Q: The target is the cohesin loading complex subunit SCC4 homolog: MLAAVLPTTNPIVSSSSQEQARWWLPYYTKWAMENDHSQPLTGKQALNILHMAIEPILAHGAVLDKGRAMFLVAKCQVASAASYSPQKKTEALESAILNLNEAKTYFGMVDCKEQIRDILYLQARLYNSLGRVQERNKCSMLFRQIHQELPSHGVSLLLRL

The starting nanobody, numbered sequentially like the target, is: QVQLQESGGGLVQAGESLRLSCAASGGTSSIQAMGWFRQAPGKEREFVASIMVIDEYTYAMDFVKGRFTISRDNSKNTLYLQMNSLKPEDTAVYYCAAGRRYSSFKNQNNADYWGQGTQVTVSS

Folding the sequences together gives this model.
């Protein structure tokens, strides 16, 4: 896999190798968490890696990269929550929902409806886990509205989670 | 409304230690990060250290690494700054800060809430 996927709008060139590696970390982290090999990254390990990259991306990154980074932070928080006490798990899921809202804002700025749809699906699952039925239903309704607007393109939602 | 209250400041001699506390109350469930800033007389306020609330990842500026340790008690919503090996240049008003965004406070615009400050004075 190696980090062959570059951010399409990232202007960073001739940076130090450390700074360049930080731009690649969200993409590497996503690949490593979705790894079909014997040792995928845990959510906690992924968050530790993301902390190396999050500040430069949020300060200087393209809007799409900011959205992807915040979406990945939220996914890692959800994955880590399985090992937490019930109270900390609740706090982690609530934090993930807030970070998903920020990711939706970034994706909205670039009209990336596929990512917004995927975020709404995850938020519905999180609200359901938290027992927040009204918020879950709102996310589900918005998910269906956006899904209906998108071109037909298979089962990508199932693969992304 | 989030409210932050600092305590633990005071007058100490160089080489001594202090522990600052910051109690957070009111609406704290939206806080993603907490941290400490300081402002010496005649200088601009500067970032010292921060912690991410849920995953507990910490950042600290080089000028305090190895001497200051940031930590948080989740059960009491209380942020701490353990300051060891204090120097006269550490003399400042120390401010607790909190933010709703998942980011470090190196950009102080990410701090949404501020305490009133506590004075730390380090004599030579």
């Amino acid at each position: 896999m190696l980090a062959a996927v570059l951010p399409t709008t990232n202007p960073i060139v001739s940076s130090s190798s450390q700074e360049q590696a930080r731009w690649w970390l969200p993409y590497y982290t996503k690949w490593a968490m979705e790894n079909d090999h014997s040792q995928p990254l845990t959510g906690k390990q992924a968050l530790n890696i993301l902390h190396m990259a999050i500040e430069p991306i949020l300060a200087h990154g393209a809007v799409l990269d900011k959205g992807r980074a915040m979406f990945l932070v939220a996914k890692c928080q959800v994955a880590s929550a399985a090992s937490y006490s019930p109270q900390k798990k609740t706090e982690a899921l609530e934090s993930a929902i807030l970070n998903l809202n920020e990711a939706k804002t970034y994706f909205g700025m670039v009209d990336c409806k596929e990512q917004i749809r995927d975020i709404l699906y995850l938020q519905a699952r999180l609200y359901n886990s938290l027992g927040r039925v009204q918020e879950r239903n709102k996310c589900s309704m918005l998910f269906r509205q956006i899904h209906q607007e998108l071109p037909s393109h298979g089962v990508s939602l199932l693969l992304r989670l | 409304q989030v409210q932050l209250q600092e305590s633990g400041g005071g007058l100490v001699q160089a080489g001594e230690s202090l522990r600052l506390s910051c109690a957070a109350s009111g609406g704290t469930s939206s806080i993603q990060a907490m941290g400490w800033f300081r402002q010496a007389p005649g200088k601009e306020r500067e970032f010292v250290a921060s912690i991410m609330v849920i995953d507990e990842y910490t950042y600290a500026m080089d000028f305090v690494k190895g001497r200051f340790t940031i930590s948080r008690d989740n059960s009491k919503n209380t942020l701490y700054l353990q300051m060891n090996s204090l120097k006269p240049e550490d003399t400042a008003v120390y401010y607790c800060a909190a933010g709703r965004r998942y980011s470090s406070f190196k950009n102080q615009n990410n701090a949404d809430y501020w305490g009133q400050g506590t004075q730390v004075t380090v004599s030579s």

A: All structures and outcomes here are computed predictions, not measurements.

Q: Would Y57M/Y59V/R101K/S103E be a step backward for this binder?

A: In the binder's CDR2 loop, Tyr57 rests against target His51, while Tyr59 has no steady partner. In CDR3, Arg101 forms a salt bridge with target Glu102 and a hydrogen bond with Tyr106, and Ser103 grazes target Glu55. The prediction is a large step backward. No reliable pose emerges, so contacts cannot explain the loss.

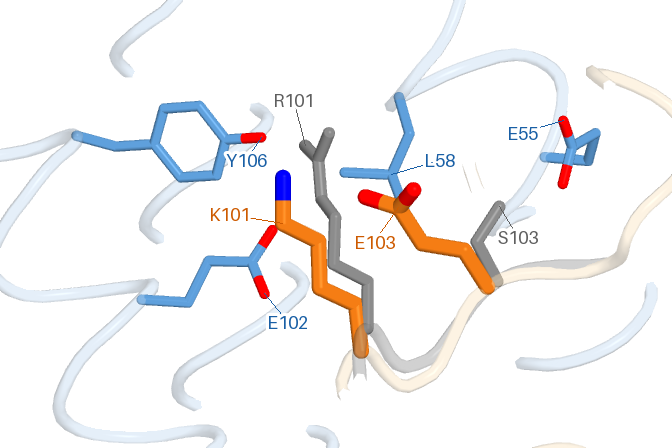
S103E and R101K are overlaid on the starting pose near target Glu55, Glu102 and Tyr106, with old side chains gray, new ones orange and target residues blue. In every panel, a dashed line is a polar contact in that particular model; the discussion ignores those that don't recur across predictions.

Q: Does D55E/S104K favor or disfavor binding?

A: Binder Asp55 in CDR2 hydrogen-bonds to target His51, and Ser104 in CDR3 to target Glu55. The pair is predicted to do neither, so the starting design remains the current lead. The binder's new Glu55 reaches target Leu47 and Gln77, Lys104 lies against target His51 and bonds to its backbone, and Tyr57 adds contacts with target Lys44, Leu47 and Asn48. Gains and losses seem to cancel.

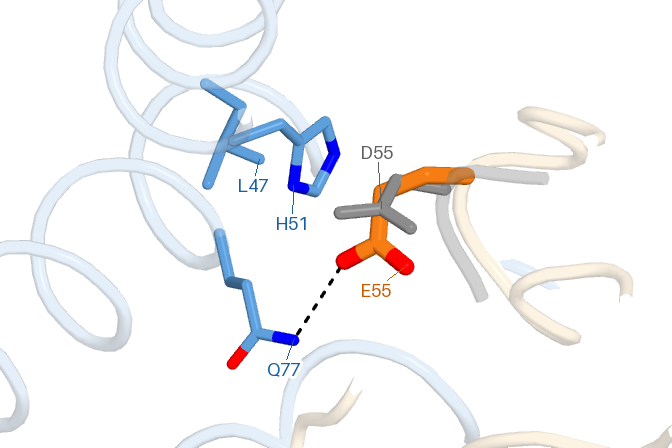
D55E is shown with target Leu47, His51 and Gln77.

Q: Might Q32S/I54S make this a weaker binder?

A: Gln32 in CDR1 hydrogen-bonds to target Ser95 and Asn99. Ile54 in CDR2 sits against target Glu91 and Ala92, with its backbone bonded to Lys88. Yes, predicted binding is far weaker, with no dependable pose. Serine may be too short for either job.

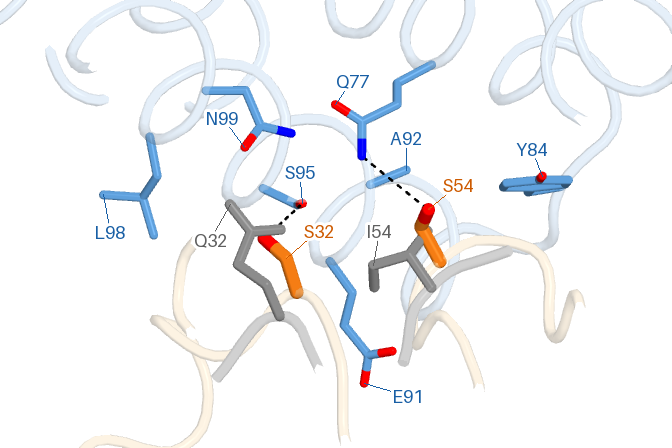
I54S and Q32S appear with target Glu91, Ala92, Ser95 and Asn99.

Q: Is I54F/D55N likely to gain or lose affinity?

A: Binder Ile54 meets target Lys88, Glu91 and Ala92, and Asp55 bonds to target His51. The design is expected to lose a great deal of affinity, and its placement is uncertain. Phenylalanine may crowd the target helix, though removing the neighboring charge could also matter.

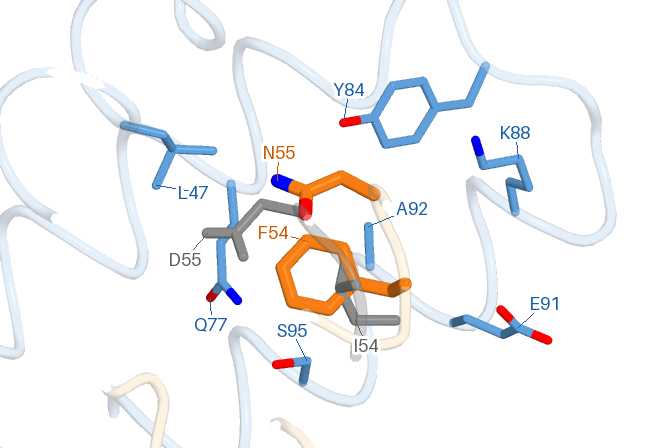
I54F and D55N are shown near target Leu47, Gln77, Lys88 and Ala92.

Q: Would S29L/I54M/Y102M/N107R set the binder back?

A: Besides Ile54, this replaces CDR3's Tyr102, which bonds to target His51 and presses against His51 and Val73. Binder Ser29 and Asn107 only brush target Leu98 and Glu55, respectively. Yes, computed binding worsens sharply. Without a trustworthy pose, the lost aromatic ring is only one suspect.

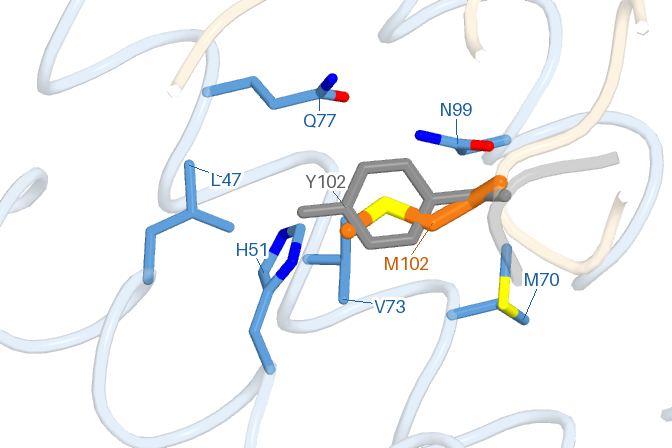
Y102M appears among target Leu47, His51, Met70 and Val73.

Q: Comment on whether Y57T/Y59K/R101K/S104F favors binding.

A: Binder Tyr57 touches target His51, Tyr59 is unengaged, Arg101 holds target Glu102 and Tyr106, and Ser104 bonds to target Glu55. The mutations strongly disfavor predicted binding. Binder Thr57 bonds to target Asn48 and Lys59 pairs with target Glu55, but the binder's Lys101 and Phe104 only rest against the surface, and its Glu56 loses a salt bridge to target Lys88. The lost polar bonds probably outweigh the new ones.

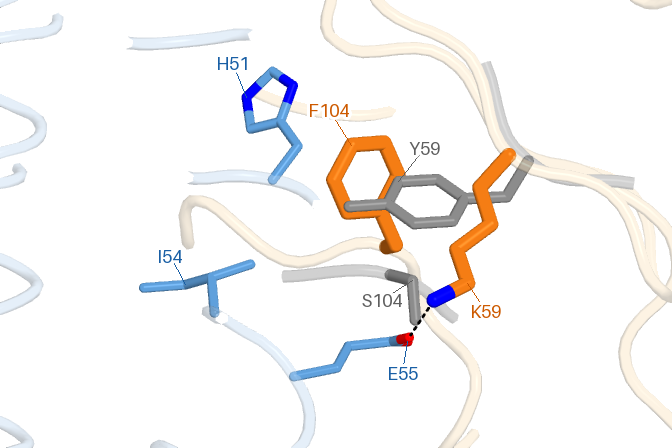
S104F and Y59K are shown with target His51, Ile54 and Glu55.

Q: Can you tell me whether S29T/Y102R weakens the binder?

A: Binder Ser29 skims target Leu98, and Tyr102 lies against target His51 and Val73. Yes, it is modeled as much weaker, with no convincing pose. A charged arginine plausibly suits this partly hydrophobic patch poorly, although its effect is not isolated.

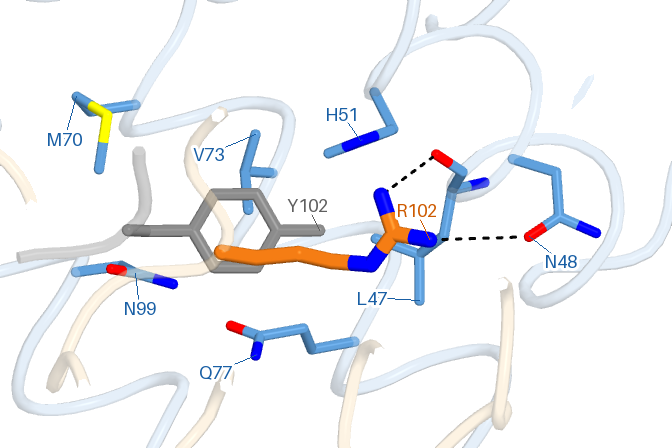
Y102R is drawn with target Leu47, His51, Val73 and Gln77.

Q: Assess whether I54S/E56Q/Y102E/S103H gains or loses affinity.

A: Binder Ile54 and Glu56 engage the target around Lys88, Tyr102 covers target His51 and Val73, and Ser103 grazes target Glu55. A large loss is predicted, and no pose is reliable. Removing two packing side chains and a salt bridge together probably leaves too little grip.

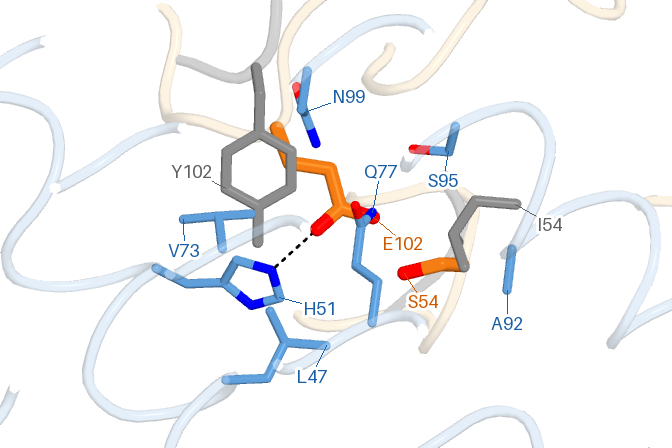
Y102E and I54S appear near target His51, Val73, Ala92 and Ser95.

Q: Would Y57I/Y102W be a step backward?

A: Both binder tyrosines touch target His51, and Tyr102 also meets target Val73. No, it is a predicted step forward and becomes the current lead. Ile57 spans target Leu47, Asn48 and His51, while Trp102 covers target Leu47, Leu50, His51, Ile54 and Val73. Binder Asp55 gains a bond to target Gln77, though Ser104 loses its backbone bond to target Glu55. Broader hydrophobic packing is the likely benefit, but neither mutation can claim it alone.

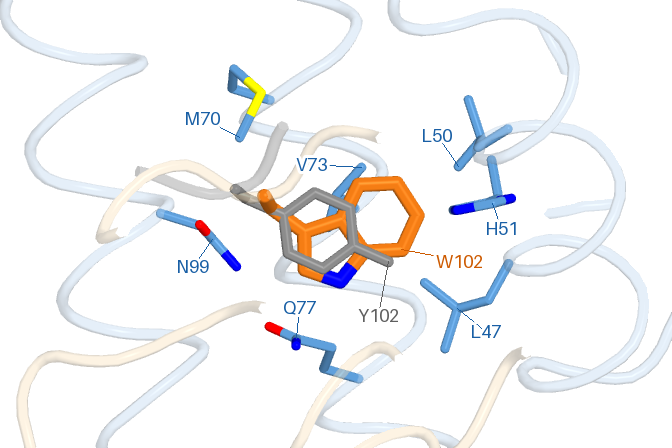
Y102W is shown among target Leu47, Leu50, His51 and Val73.

Q: Does adding D55E/S103R favor or disfavor binding?

A: In the current lead, binder Asp55 contacts target Leu47 and Gln77, and Ser103 bonds to target Glu55. The pair favors predicted binding and is carried forward. Binder Glu55 keeps the aspartate's partners, while Arg103 lies along target Leu58 and forms a salt bridge with Glu102. That reach toward an acidic residue may explain the gain, despite lost contacts such as binder Tyr59 with target His51.

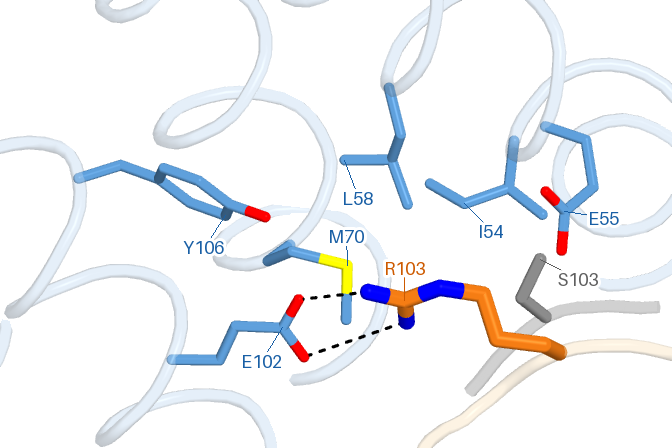
S103R appears with target Glu55, Leu58, Glu102 and Tyr106.

Q: I wonder whether S30W/Q32W/I57Y/N110R makes a weaker binder.

A: Binder Ser30 brushes target Leu98, Gln32 bonds to target Ser95 and Asn99, Ile57 covers target Leu47, Asn48 and His51, and Asn110 bonds to target Glu55. Yes, far weaker in the prediction, with no credible pose. Two tryptophans may overfill the space beside CDR1, though the other mutations could contribute.

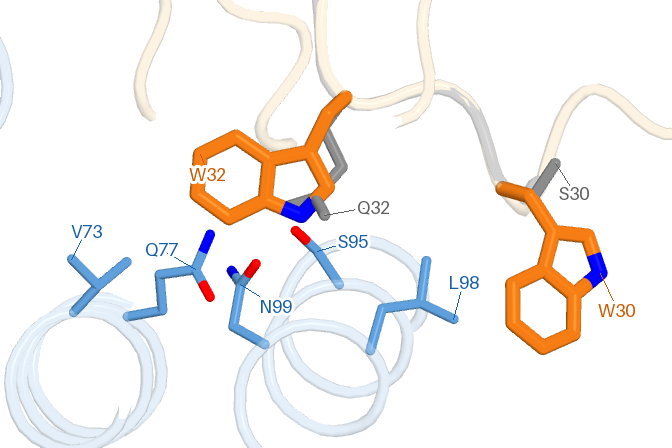
Q32W and S30W are overlaid on the current lead's pose near target Ser95, Leu98 and Asn99.

Q: Is E56P/R100I likely to gain or lose affinity?

A: Binder Glu56 pairs with target Lys88, while Arg100 in CDR3 has no steady contact. Likely neither: predicted affinity holds, and the current lead stays. Pro56 hardly reaches target Lys88, and binder Glu55 loses its bond to target Gln77, suggesting that both interactions are dispensable here.

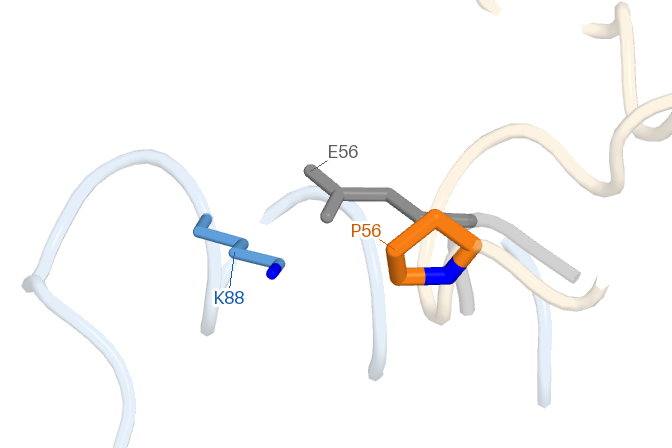
E56P is shown beside target Lys88.

Q: Would R100T/W102Y/R103S/N110D move the binder backward?

A: Binder Arg100 is unengaged, Trp102 fills the patch around target Leu50 and Val73, Arg103 meets target Leu58 and Glu102, and Asn110 bonds to target Glu55. Yes, predicted binding worsens. Tyr102 bonds to target His51 but misses Leu47 and Leu50. Binder Ser103 and Asp110 find no partners, and Arg101 also releases target Glu102. Reduced packing and lost salt bridges are plausible causes.

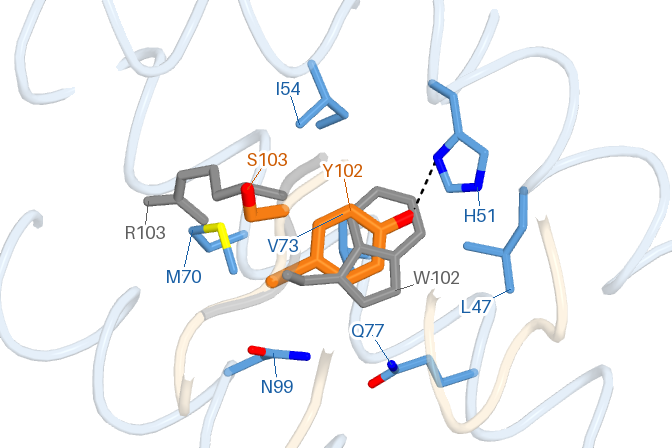
W102Y and R103S appear with target Leu47, His51, Ile54, Met70 and Val73.

Q: Comment on whether I54L/I57A favors or disfavors binding.

A: Binder Ile54 contacts target Lys88, Glu91 and Ala92, and Ile57 spans target Leu47, Asn48 and His51. The pair disfavors computed binding. Leu54 still packs but loses the backbone bond, Ala57 reaches only target His51, and binder Glu56 loses its salt bridge. Altered branching at one site and lost bulk at the other may both count.

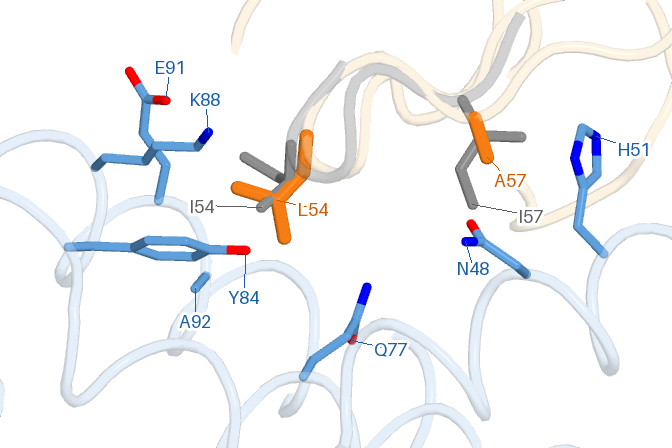
I54L and I57A are drawn with target Asn48, His51, Lys88 and Glu91.

Q: Might V53W/I54V/S104K/N110D weaken the binder?

A: Binder Val53 has no steady contact, Ile54 meets target Lys88, Glu91 and Ala92, Ser104 now just skims target His51 and Glu55, and Asn110 bonds to that glutamate. It is predicted to be stronger, in fact, and becomes the current lead. Val54 preserves isoleucine's contacts, Lys104 leans on target His51, Trp53 grazes target Glu91, and Asp110 is unengaged. Framework Arg72 gains a salt bridge to target Glu91 and Trp102 reaches target Asn99, while Arg101 releases target Glu102. The binder may settle slightly differently, but no single mutation earns the credit.

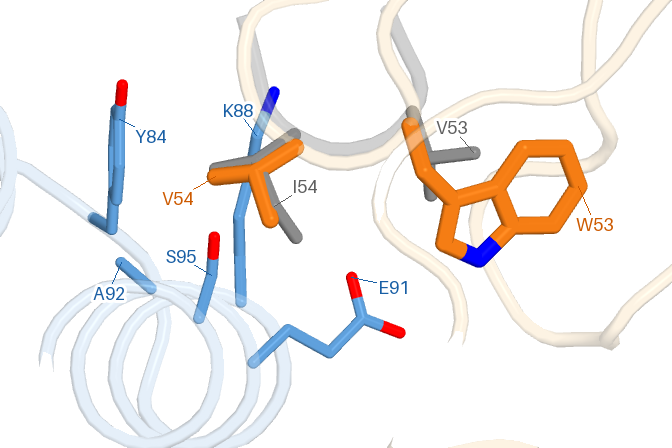
I54V and V53W are shown near target Tyr84, Lys88, Glu91 and Ala92.

Q: Assess whether M52G/I57Y/W102Y/K104S gains or loses affinity.

A: All four binder residues touch target His51, with Ile57 and Trp102 extending across the neighboring hydrophobic surface. A large loss is expected. Gly52 loses contact, Tyr57 keeps only target His51, and Tyr102 only target Val73. Ser104 bonds to target Glu55, but the polar links to target Lys88 and Glu91 vanish. Thinner central packing probably loosens the wider interface.

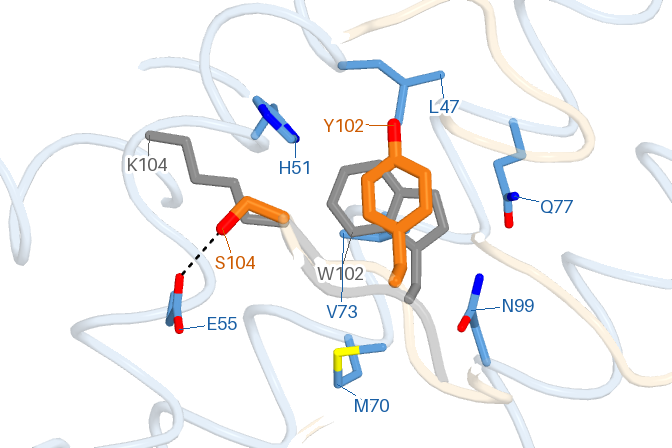
W102Y and K104S appear with target Leu47, His51, Glu55 and Val73.

Q: Which design is best overall?

A: The one carrying V53W/I54V/D55E/Y57I/Y102W/S103R/S104K/N110D is predicted to bind far better than the start, with a confidently modeled interface. Its sequence is: QVQLQESGGGLVQAGESLRLSCAASGGTSSIQAMGWFRQAPGKEREFVASIMWVEEITYAMDFVKGRFTISRDNSKNTLYLQMNSLKPEDTAVYYCAAGRRWRKFKNQNDADYWGQGTQVTVSS

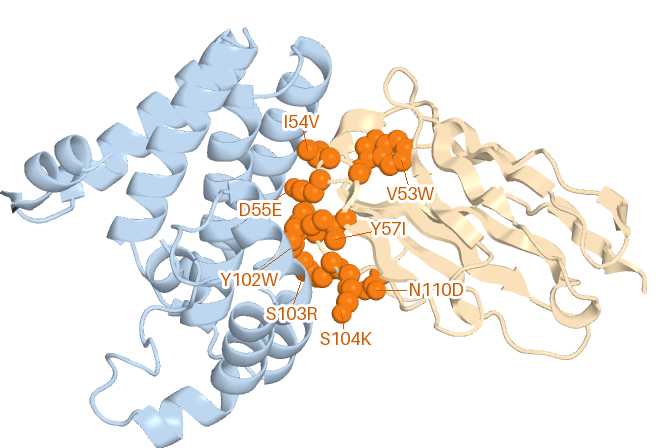
The final complex shows the target in pale blue and the binder in pale orange, with side chains that differ from the start as orange spheres.

Q: What does this target want from a binder?

A: The predictions favor a hydrophobic center, with binder Trp102 and Ile57 covering the surface around target Leu47 and His51, supported by binder Met52 and Lys104. At binder position 54 they favor a beta-branched valine or isoleucine against target Glu91 and Ala92. Polar partners surround this center: binder Gln32 bonds to target Ser95 and Asn99, while binder Arg103, Arg72 and Lys106 pair with target Glu102, Glu91 and Glu55, respectively. The salt bridge from binder Glu56 appears optional.

On the binder, the predictions argue against nonaromatic residues at 102, serine or tryptophan at 32, small residues or a return to tyrosine at 57, and serine, leucine, methionine or phenylalanine at 54. Each of these comes with other mutations, so the warnings are inferences from combinations.